# A minibinder against a bacterial DNA ligase D 3'-phosphoesterase domain protein

The starting design, a 63-residue minibinder, sat against a bacterial DNA ligase D 3'-phosphoesterase domain-containing protein. All structures and binding outcomes here were computed, not measured.

Starting design: QSLPEQIAELSARYQKVADELIRQGLPDAGESVKIISEVLAKKGNVKKMRKNLAFFEEIYMNQ

Target: MAELSVNSKFSRKHYTVSLHESKGKSHYDLFLENGDVLNAWRISAPPETGCVTVEKICDHRKKYLEYEGEISEGRGKVTIHSQGHYRLFESLLTLEDGKSSGIYLFKKNLLIDPRKSTKKLEDYSDKF

Predicted starting complex, target first:
Amino acid sequence: MAELSVNSKFSRKHYTVSLHESKGKSHYDLFLENGDVLNAWRISAPPETGCVTVEKICDHRKKYLEYEGEISEGRGKVTIHSQGHYRLFESLLTLEDGKSSGIYLFKKNLLIDPRKSTKKLEDYSDKF
Amino acid sequence: QSLPEQIAELSARYQKVADELIRQGLPDAGESVKIISEVLAKKGNVKKMRKNLAFFEEIYMNQ
């Protein structure tokens, strides 16, 4: 039926890392497509920075997966830092495309890039 | 099979996953896999090595 056909077309899930800038302040959001919504987290810097803090925020509508533009009546803006497909297995987040591509440890309010934070990876190695 | 032998076998399989990721055009993920393998092998965490490897092989070596 059409549901099975549509589901097979969406077997690879999308992610976006968005940069939000307003009045000299900025933050990043990580969006992971999950069914009809985006699971969302605020992150302190782009994932490829090495070790960033992660805070769960409310789920977002899927339209924000590709949104770039002004926000807050022109007082701020959103740009896409990176986007692509993702896979999540326990604490391992794989970002398959874009400049944030790689496999990360995603656990306990941290997102750790093993390539740049080997010390942190060793400290949390039992979480992989 | 001894612990060192298990680690050597698992490390070789991780390397094959990393090579396949590079062939698929995912070199950053391939580099991550190599580092994850090295860290877990150094800690002797064979159980976690097997668990992660099963996932990586299912996803990337299932062709």

The binder's helix 2 ran from the target's I103 across the P114–R115 loop to helical residues L121 and E122. Helix 3 covered the target's strand residues R87, F89 and L92. Salt bridges joined the binder to R115, E122 and E90. Each round mutated the best design so far, called the parent.

## Round 1: S32F and F55L

The binder's S32 hydrogen-bonded to the backbone of target I103, and its F55 rested on target F89. Computed binding went down sharply, and the starting design remained the parent. No reliable pose emerged. Crowding at 32 or lost aromatic contact at 55 could have been responsible.

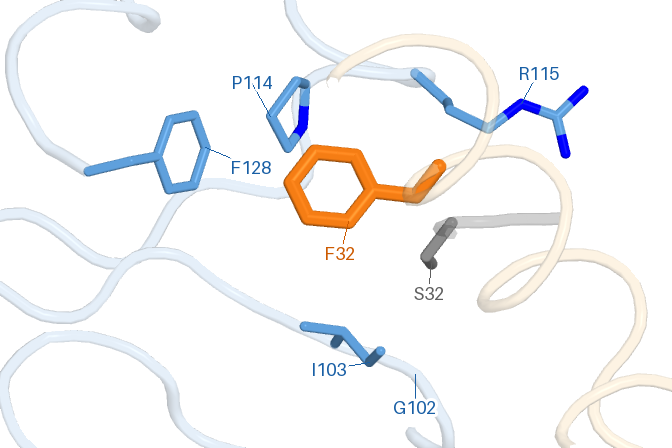
S32F near target I103, P114 and R115, with the old side chain gray, the new one orange and target residues blue. These views use one predicted model apiece and draw its polar contacts as dashes; the text follows the consensus of the predictions, so the two can differ.

## Round 2: I59T

In binder helix 3, I59 lay against target R87. Threonine was predicted to boost binding and was carried forward. It kept that contact, and a smaller, polar side chain may have suited the charged arginine better.

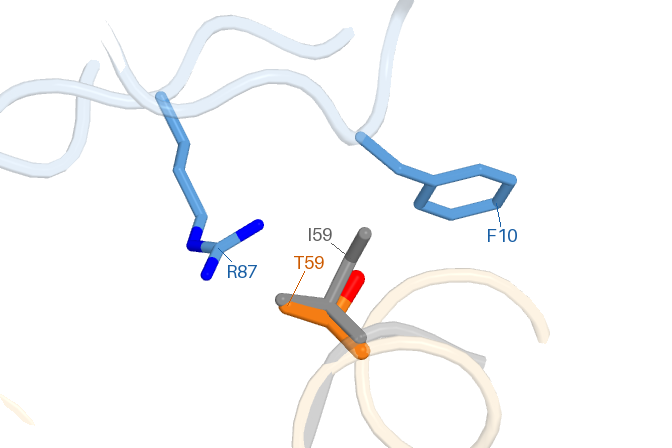
I59T beside target F10 and R87.

## Round 3: K51E

The binder's K51 touched target F89 and formed a salt bridge with target E90. Reversing its charge was computed to be unfavorable, and the mutation was dropped. E51 sat near E90, probably replacing attraction with repulsion in this parent.

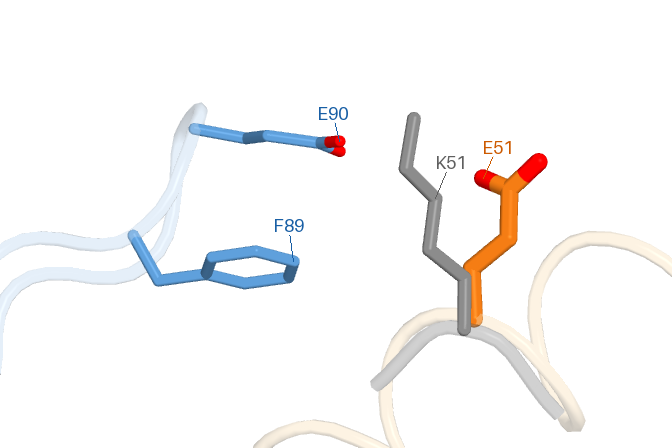
K51E with target F89 and E90.

## Round 4: F56L

F56, in binder helix 3, covered the target's L92 and I103. With leucine, the design was less likely to bind, by the model, so F56 stayed. L56 only grazed I103, although binder A29 gained contact with target G102. Leucine seemed too small to span this hydrophobic patch.

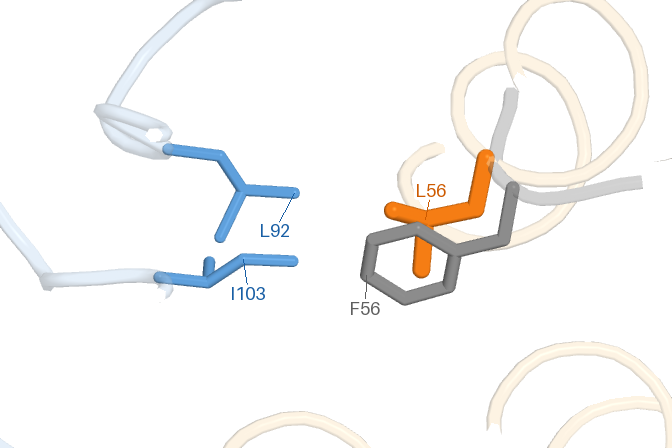
F56L over target L92 and I103.

## Round 5: S11T and V39I

The binder's S11, in helix 1, had no lasting target contact, while V39, in helix 2, met target L121 and E122. Computed binding went up, and both mutations were kept. T11 remained off the interface, and I39 touched L121 and S125. Isoleucine may have filled the space against the target helix better, but neither mutation was tested alone.

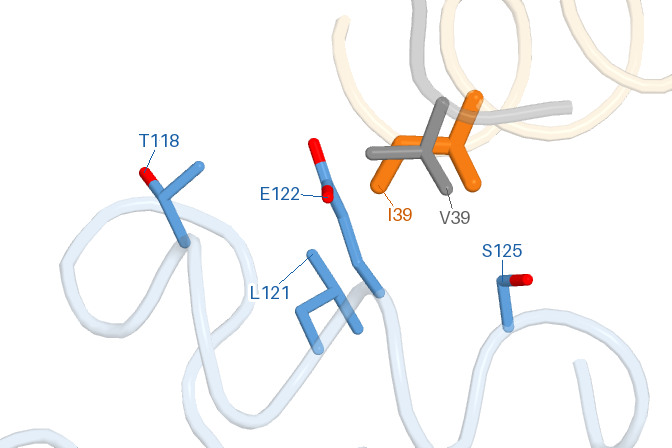
V39I facing target L121, E122 and S125.

## Round 6: I35L and I36R

In binder helix 2, I35 leaned on target P114 and R115, and I36 on target I103 and F128. The pair was predicted to diminish binding greatly and was discarded. The model could not place the binder with confidence. Burying arginine among hydrophobic residues was a plausible cause, though I35L may have contributed.

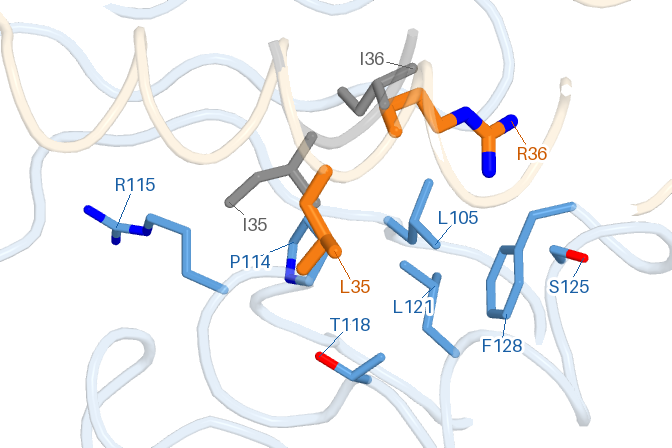
I36R and I35L near target L105, P114, R115 and F128.

## Round 7: K51E

This mutation returned on the newer parent, whose K51 still touched target F89 and paired with E90. Computed binding fell steeply, and lysine was retained. Binder D28 gained contact with target R115, but E51 again lay near E90, suggesting charge repulsion.

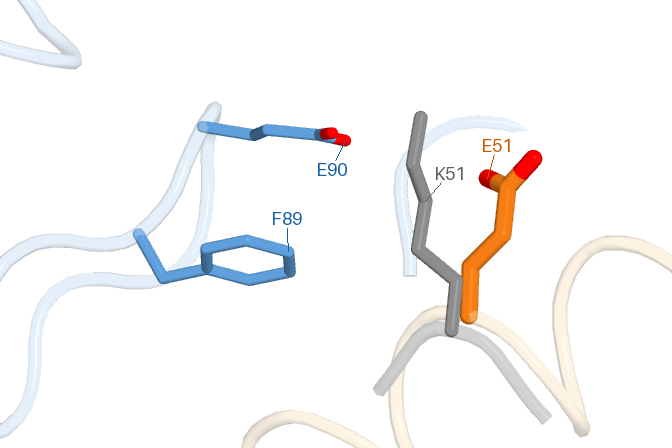
K51E next to target F89 and E90.

## Round 8: N52F

N52, in binder helix 3, touched target L92 and hydrogen-bonded to the backbone of target F128. Phenylalanine made the design far more likely to bind, by the model, and it became the parent. The ring reached L92, L105 and F128, apparently filling a hydrophobic pocket that was worth more than the hydrogen bond.

Elsewhere, binder D28, S32 and I36 gained contacts with target R115, P114 and L105, respectively. Binder L26 lost target E96, and D28 lost target S101.

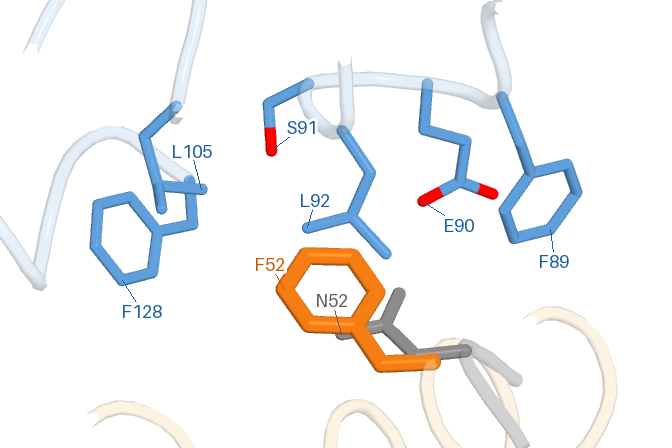
N52F among target L92, L105 and F128.

## Round 9: I35V and F52I

The binder's I35 rested on target P114 and R115, and its F52 on target L92, L105 and F128. Shrinking both was computed to be unfavorable, and neither change was kept. V35 held the same partners, but I52 missed L105, and the surrounding contact changes of round 8 were reversed. This pointed toward poorer pocket filling without clearing I35V.

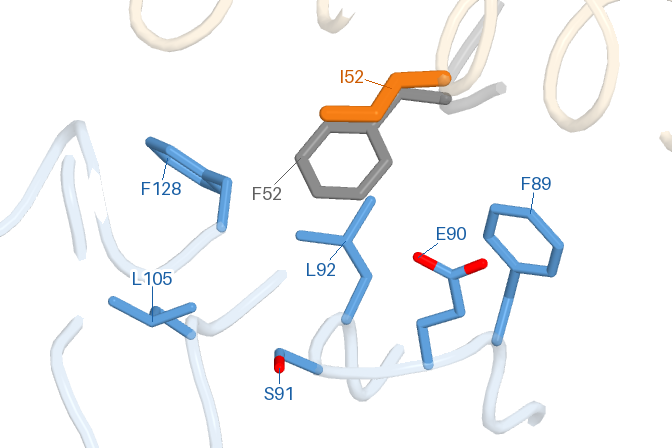
F52I among target L92, L105 and F128.

## Round 10: E58K

E58, in binder helix 3, lay against target F10. Lysine was predicted to diminish binding severely, leaving the parent in place. K58 found no steady partner. Binder F52 lost target L105, and F55 lost target R87 and T94, while D28 and S32 regained their original hydrogen bonds. Repulsion from the target's nearby K9 may have shifted the helix.

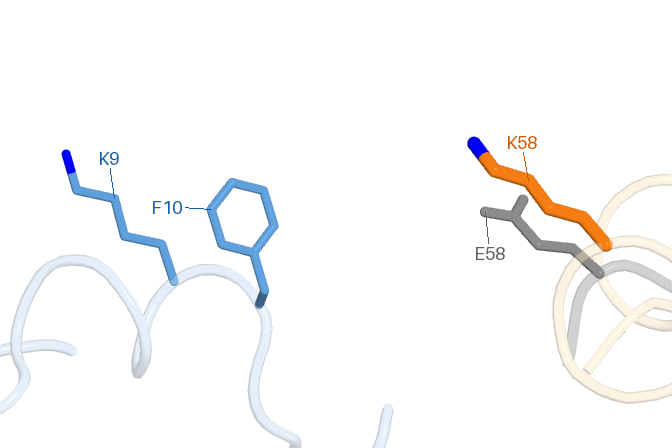
E58K near target K9 and F10.

## Round 11: A29G and F56I

The binder's A29 touched target I103, and its F56 spanned target L92 and I103. Computed binding went far down, and the pair was dropped. G29 only brushed G102 and I103, I56 reached just L92, and binder Y60 also lost I103. Both mutations thinned the cover over I103, and glycine may have loosened helix 2, so their effects could not be separated.

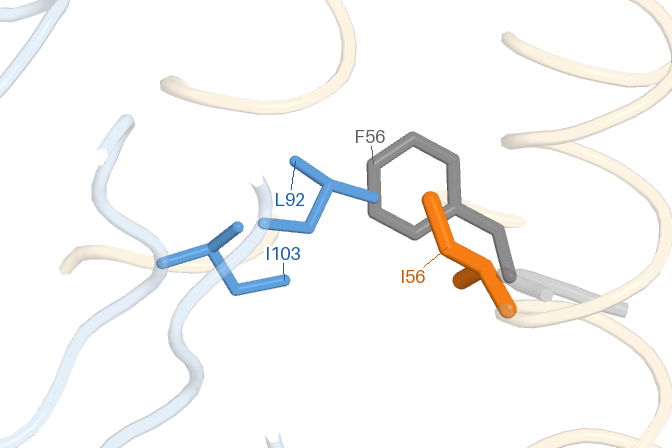
F56I over target L92 and I103.

## Round 12: K51E

In this parent, the binder's K51 met the target only through its salt bridge with E90. Glutamate left computed binding about level and was not adopted. E51 still lay near E90, but both it and binder F52 now touched target F89. Those contacts, or the anchoring by F52, may have offset the repulsion.

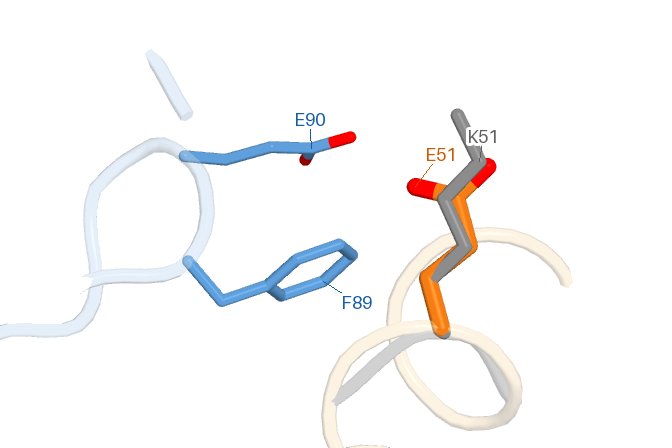
K51E alongside target F89 and E90.

## Round 13: K43T

K43, in binder helix 2, skimmed target E122, S125 and D126. Threonine was computed to be roughly neutral, so the parent stood. T43 grazed only S125, and binder F52 gained target F89. The lysine had probably been too peripheral to benefit much from the acidic residues.

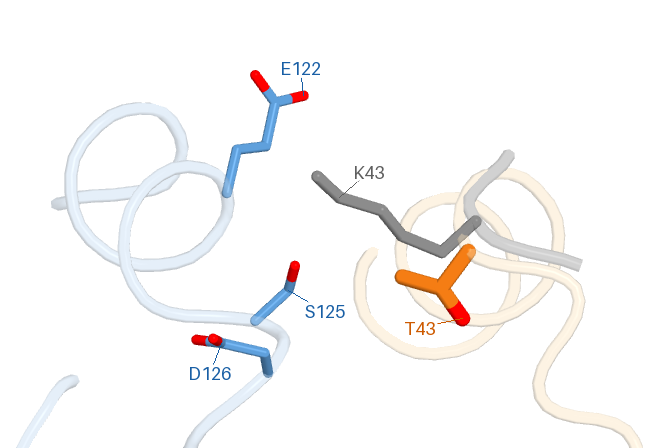
K43T near target E122, S125 and D126.

## Round 14: I39T and F52T

The binder's I39 sat against target L121 and E122, while F52 occupied the pocket of target L92, L105 and F128. By the model, the double mutant was much less likely to bind, and it was set aside. T39 kept its partners, but T52 made only faint contact with L92, and binder I36 lost L105. The emptied pocket was the likelier cause, although added polarity at 39 could also have hurt.

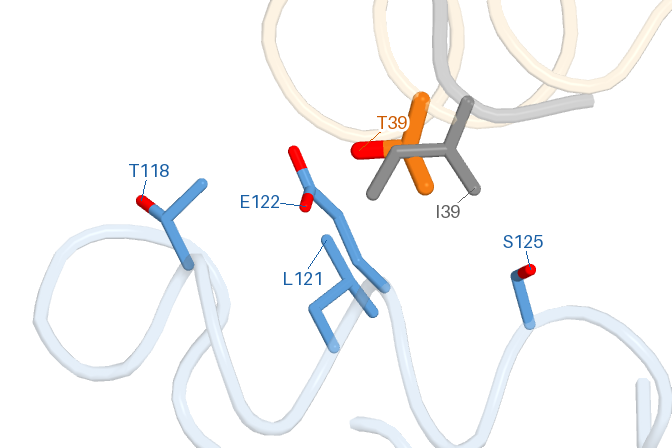
I39T facing target L121, E122 and S125.

## Round 15: L26K

L26, in a binder loop, no longer had a steady target contact. Predicted binding hardly moved with lysine, and leucine stayed. K26 also found no partner, which probably explained the tolerance.

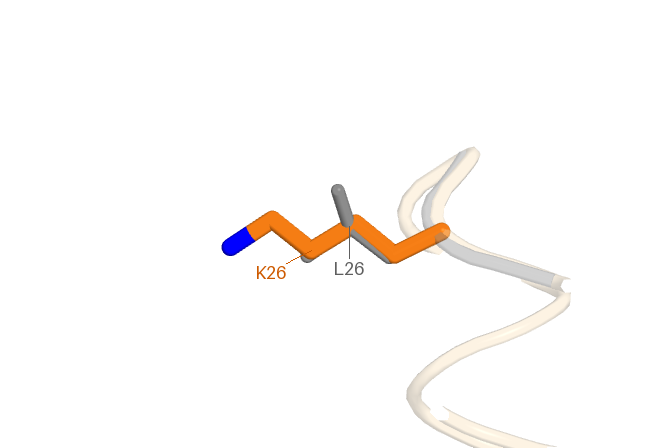
L26K, with no target residue close enough to be drawn.

## Round 16: K51M

The binder's K51 again started out paired with target E90. Methionine was predicted to leave binding about the same and was not carried forward. M51 lay against F89 and E90, while binder K48 lost its own salt bridge to E90. Nonpolar contact may have made up for the missing charge pairs.

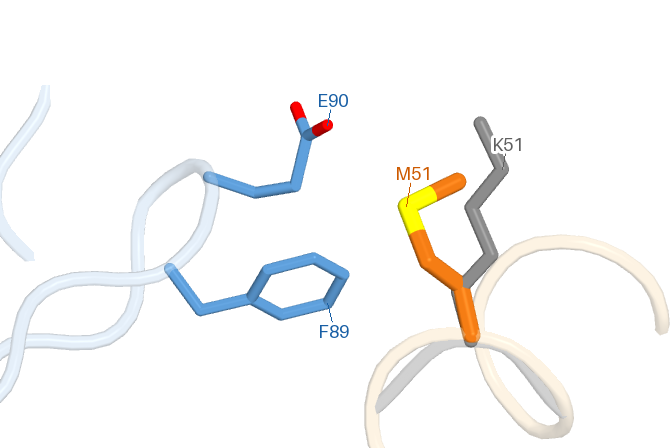
K51M with target F89 and E90.

## The final design

The best design came from round 8 and carried S11T, V39I, N52F and I59T. It was predicted to bind far better than the start, with a confidently modelled interface.

Final design: QSLPEQIAELTARYQKVADELIRQGLPDAGESVKIISEILAKKGNVKKMRKFLAFFEETYMNQ

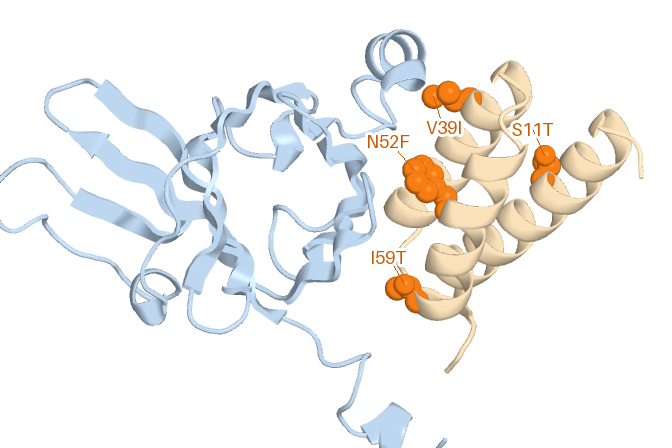
The final complex, with the target pale blue, the binder pale orange and side chains that differ from the start as orange spheres.

## What this target wants

The predictions favored large aromatic side chains on binder helix 3: F52 among target L92, L105 and F128, and F56 across L92 and I103. Every variant with a smaller residue at either position fared worse. Binder F55 extended this cover over target F89 and its neighbors, while A29, I35, I36 and I39 supplied nonpolar contacts from helix 2. The evidence for these supporting positions came only from paired mutations.

At the rim, the model preferred glutamate to lysine at binder position 58, near target K9 and F10, and threonine to isoleucine at 59, against R87. Binder D28 and K42 paired with target R115 and E122 but were never mutated. Position 51, facing target E90, accepted lysine or methionine, and tolerated glutamate only in the parent with F52. Positions 26 and 43 accepted the changes tried.

The predictions argued against shrinking the aromatic core, placing lysine at 58 and, less certainly, introducing bulk at 32 or charge at 36.